Interviewer: The target is a polymer-forming cytoskeletal protein from an Actinomycetes bacterium.

Target sequence: MLLKKTPEIKGSKTITVIAEGVTVEGKINSPGITRIDGIVKGEIISDIELVIGKEGKVNATVQTKNVIVAGSFNGEMNATGEVEISSTGKFIGILTQKDALLTIVKGGLFKGESIISQSGTTPGTSSSMQTPKEKK

Starting binder: QVFILPRDFFEENGIDPSPPLRMRIEADGDDLELRIEFRRNGKQFRARLKYEGDEFDARIEEIQ

Designer: All structures and binding effects here come from computation, not measurement.

Interviewer: Round one is F10Y in the binder. Would it be preferred over the starting design?

Designer: No, neither is predicted to bind better. F10, in the first helix, has no steady target contact. Tyrosine reaches the target's I116 without a clear benefit, so the starting design remains our baseline.

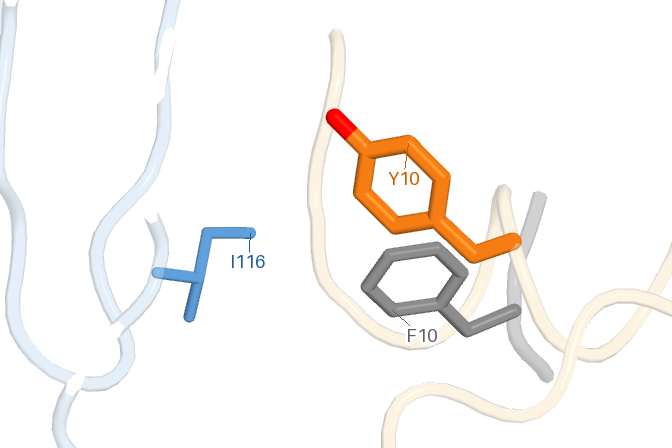
F10Y near target I116, with the old side chain gray, the new one orange and the target blue. In every panel, a dashed line is a polar contact in that particular model; a bond that most other predictions lack is treated as absent in the text.

Interviewer: Does R22W retain less predicted affinity than the baseline?

Designer: Yes, it is predicted to retain less. R22, on the binder's second strand, forms a salt bridge with target E113 and rests against I115. Tryptophan yields no reliable pose, plausibly because it cannot replace that charge pairing.

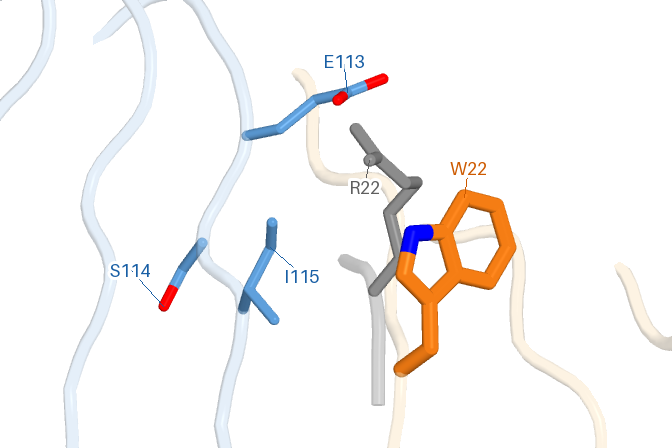
R22W laid onto the earlier pose, beside target E113, S114 and I115.

Interviewer: What is your estimate for the next position, M23K?

Designer: It is predicted to impair binding. M23 hydrogen-bonds backbone to backbone with target S114 and packs against S114 and I116. The lysine variant has no dependable placement, which suggests a charge is unwelcome where methionine covers a hydrophobic side chain.

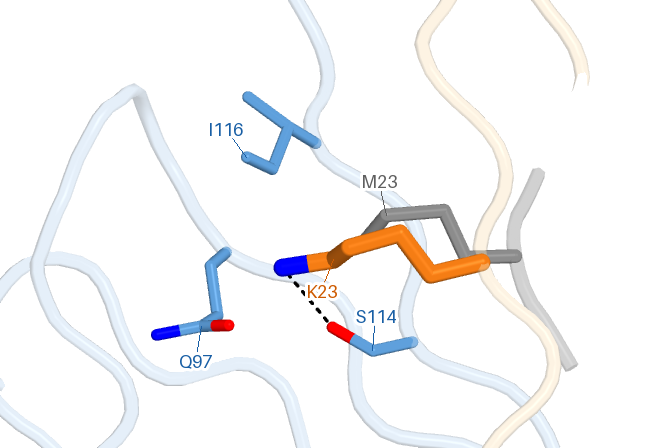
M23K with target Q97, S114 and I116.

Interviewer: Would P17Y be preferred for engaging the target?

Designer: Yes, it is predicted to bind better and becomes the baseline. The loop proline makes no lasting contact, whereas tyrosine hydrogen-bonds to target D99 and lies against A100 and I116. A ring with a polar tip seems to suit this mixed surface, even though binder P19 loses touch with S117.

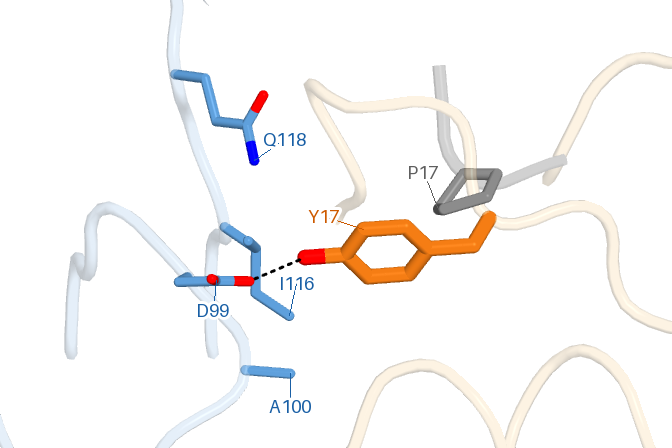
P17Y with target D99, A100, I116 and Q118.

Interviewer: Is L21M expected to give up any affinity?

Designer: No, the predicted affinity is about the same. Both residues keep the second strand's backbone hydrogen bond to target I116, and methionine is a fairly similar hydrophobic residue. The baseline keeps leucine.

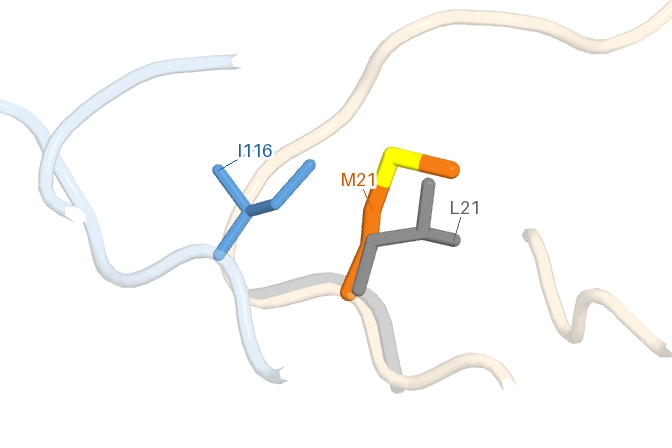
L21M beside target I116.

Interviewer: Is V2R predicted to improve, impair or maintain binding?

Designer: It is predicted to improve binding, so we carry it forward. Valine, on the binder's first strand, only grazes the target's T103 to K106 stretch. Arginine packs against T103 and V105, probably thanks to its longer reach. Binder L5 also gains contact with A100, and Y17 with Q118.

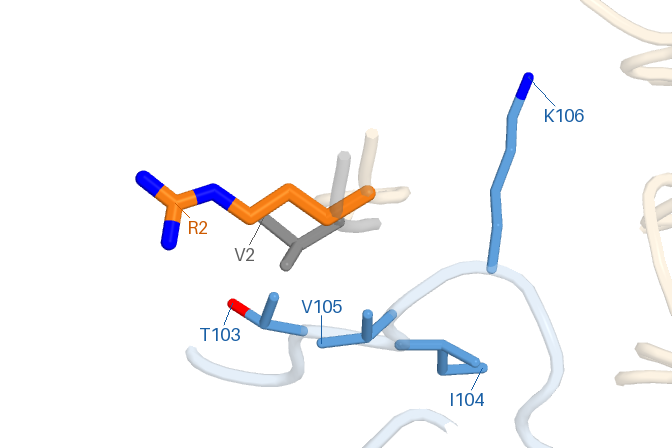
V2R along target T103, I104, V105 and K106.

Interviewer: Would L21Y be favored over this baseline?

Designer: No, the baseline is predicted to bind far better. Tyrosine keeps the backbone bond and adds packing on target I116, but the binder shifts. Its Y17 loses I116 and Q118, and its L5 loses A100. The ring may be gaining its contact at their expense.

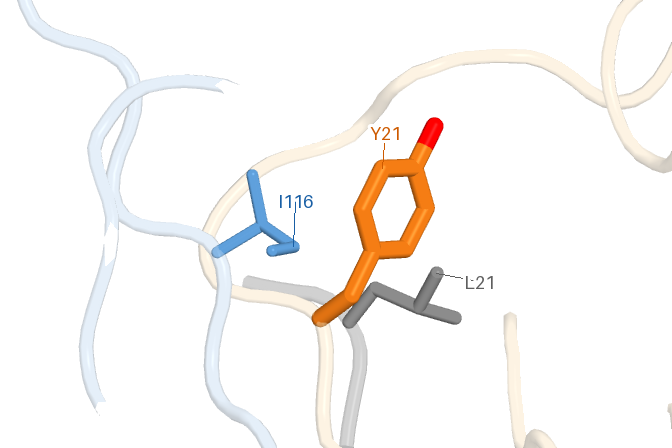
L21Y beside target I116.

Interviewer: Do L5I and Y17W together retain less computed affinity?

Designer: Yes, the modelled affinity drops. In the loop after the first strand, isoleucine keeps leucine's backbone bond and packing with target L102, but trades A100 for I104. Tryptophan only brushes I116, where tyrosine packs against D99, I116 and Q118. The pose moves too, and neither mutation can be blamed separately.

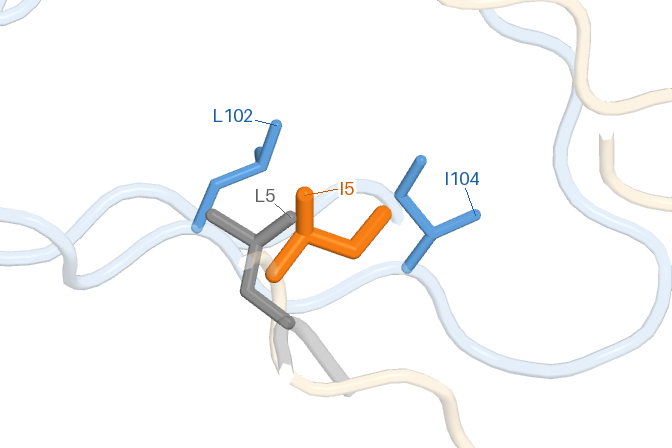
L5I with target L102 and I104.

Interviewer: What do you expect from F3S?

Designer: It is expected to impair binding severely. F3, on the first strand, both packs against target I104 and hydrogen-bonds to its backbone. With serine, no convincing complex emerges. Serine could make the same backbone bond, so the missing hydrophobic bulk is the probable cause.

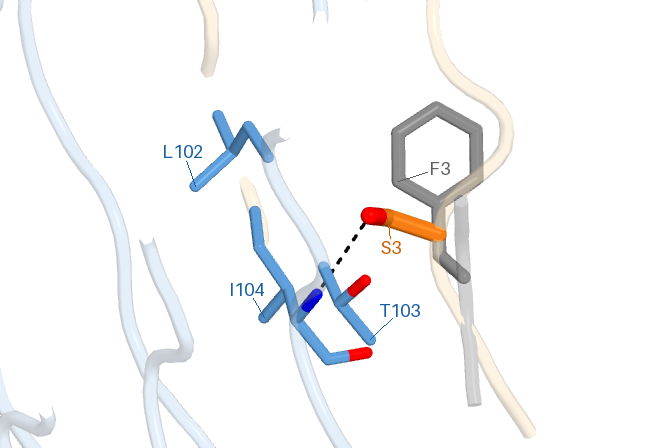
F3S with target L102, T103 and I104.

Interviewer: Would I25F be expected to engage the target better?

Designer: No, the prediction strongly favors the baseline. I25, on the second strand, packs against target F110 and S114 and makes a backbone bond with G112. Phenylalanine leaves the pose uncertain. It is still hydrophobic, so I suspect its size or shape does not fit.

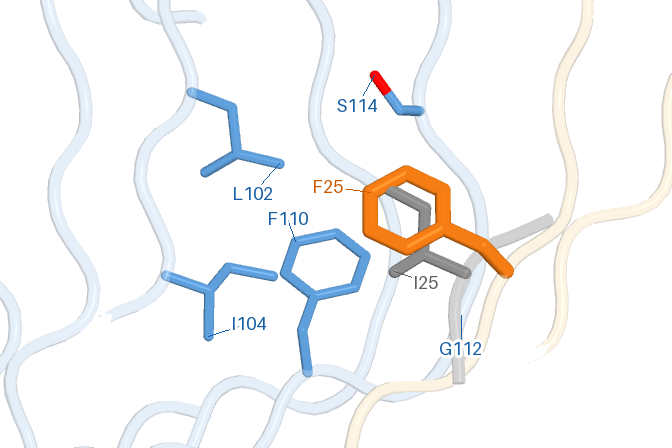
I25F among target L102, I104, F110, G112 and S114.

Interviewer: Does L21H hold less modelled affinity than the baseline?

Designer: Yes, far less in the prediction. The backbone bond to target I116 survives, but binder L5 loses its backbone bond to L102, and Y17 again loses I116 and Q118. Taken with methionine and tyrosine, this suggests position 21 tolerates a nonpolar chain better than a ring carrying polar atoms.

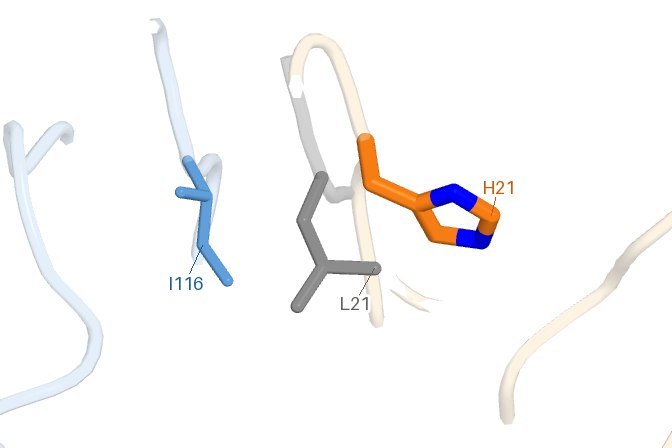
L21H beside target I116.

Interviewer: How would you estimate the effect of P20S?

Designer: It is predicted to weaken binding greatly. Both residues touch target S117, so the local contact does not explain it. Farther away, binder R2 loses V105 and F3 loses its packing on I104. Proline's rigidity may help hold the loop, and with it the binder, in position.

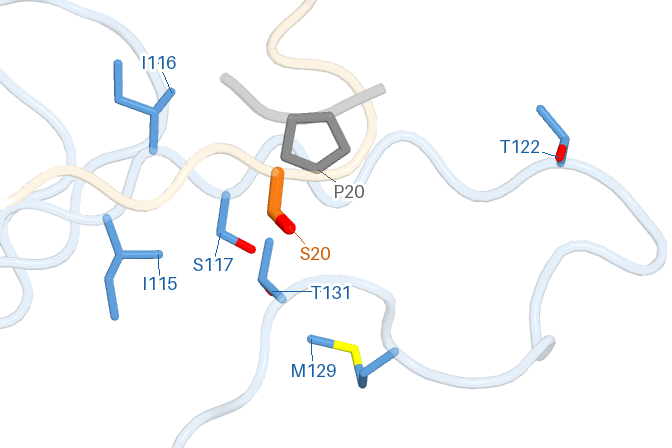
P20S near target I115, I116 and S117.

Interviewer: Would Q1D be preferred?

Designer: Yes, it is expected to bind better and is the new baseline. At the binder's N-terminus, aspartate keeps glutamine's backbone bond to target K106 but loses the packing. Binder R7 gains a hydrogen bond to the backbone of A100. A negative charge near lysine may help, although no salt bridge appears between them in this structure.

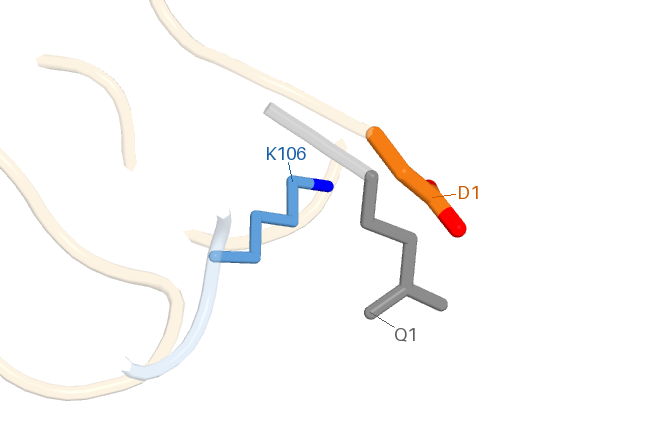
Q1D beside target K106.

Interviewer: Is M23Q expected to retain less affinity?

Designer: Yes, predicted affinity falls sharply. Glutamine keeps the backbone bond and adds another hydrogen bond to target S114, but gives up methionine's packing on I116. The pose shifts, and binder R2 loses a salt bridge that the baseline makes with E84. Like lysine, glutamine points to a need for a nonpolar side chain here.

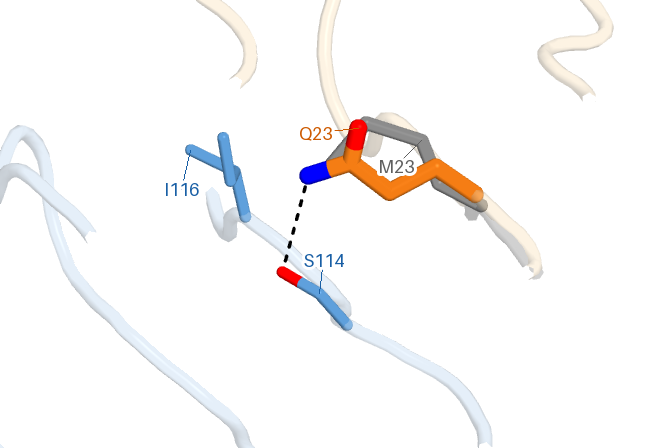
M23Q with target S114 and I116.

Interviewer: What is your estimate for F3W combined with I4R?

Designer: The pair is predicted to improve binding, and both mutations join the baseline. Tryptophan keeps the backbone bond to target I104 and packs against it, where phenylalanine shows only the bond in the preceding baseline. Arginine lies against T103, which isoleucine hardly reaches. The pose adjusts, and binder D1 now forms a salt bridge with K106. Fuller contact along the first strand may explain the gain, but I cannot credit either mutation alone.

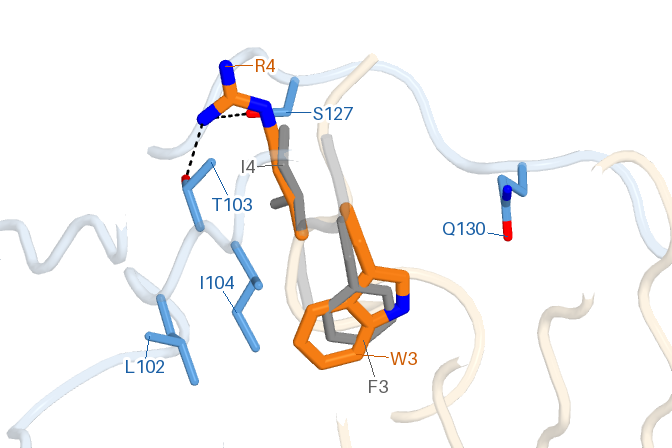
F3W and I4R with target L102, T103 and I104.

Interviewer: Would R7D with L21M be preferred over that?

Designer: No, the baseline is predicted to bind much better. R7, in the first helix, forms a salt bridge with target D99 and both hydrogen-bonds to and packs against A100. Aspartate scarcely touches A100 and brings a like charge toward D99. The pose shifts, and the salt bridges from binder D1 and R2 disappear. M21 keeps leucine's contacts with I116, and L21M alone was neutral in an earlier baseline, so the charge reversal is the likelier cause.

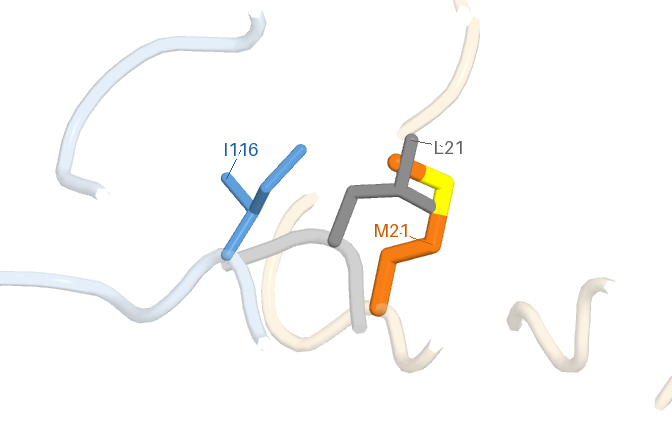
L21M beside target I116.

Interviewer: Which design comes out best overall?

Designer: The one carrying Q1D, V2R, F3W, I4R and P17Y. It has a confidently modelled interface and is predicted to bind far better than the start.

Its sequence is: DRWRLPRDFFEENGIDYSPPLRMRIEADGDDLELRIEFRRNGKQFRARLKYEGDEFDARIEEIQ

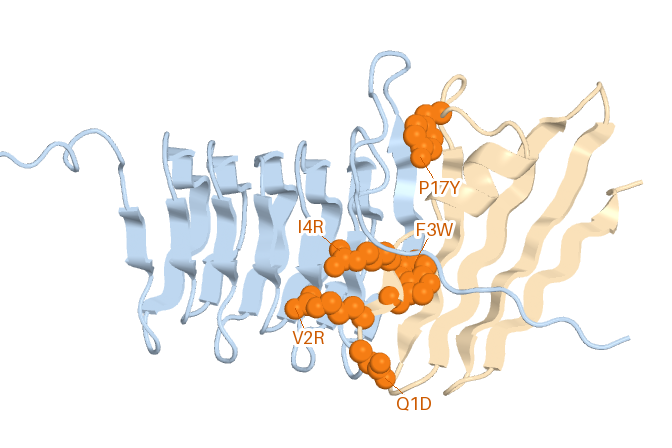
The final complex, with the target pale blue, the binder pale orange and the changed side chains as orange spheres.

Interviewer: So what does this target want from a binder?

Designer: The predictions favor two strands paired with its backbone. Binder positions 1, 3 and 5 hydrogen-bond to target K106, I104 and L102, while positions 21, 23, 25 and 27 pair with I116, S114, G112 and F110.

For packing, they favor a large aromatic at 3, leucine or methionine at 21, methionine at 23 and isoleucine at 25, supported by tyrosine at 17 and proline at 20. Long arginines at 2 and 4 cover target T103. Charges are complementary, with binder R2, R7 and R22 meeting target E84, D99 and E113, and binder D1 and D30 meeting K106.

They argue against a small polar residue at 3, rings at 21 or 25, polar or charged side chains at 23, serine at 20, and losing the positive charge at 22 or, probably, at 7. An added contact is not enough if the rest of the interface loosens to accommodate it.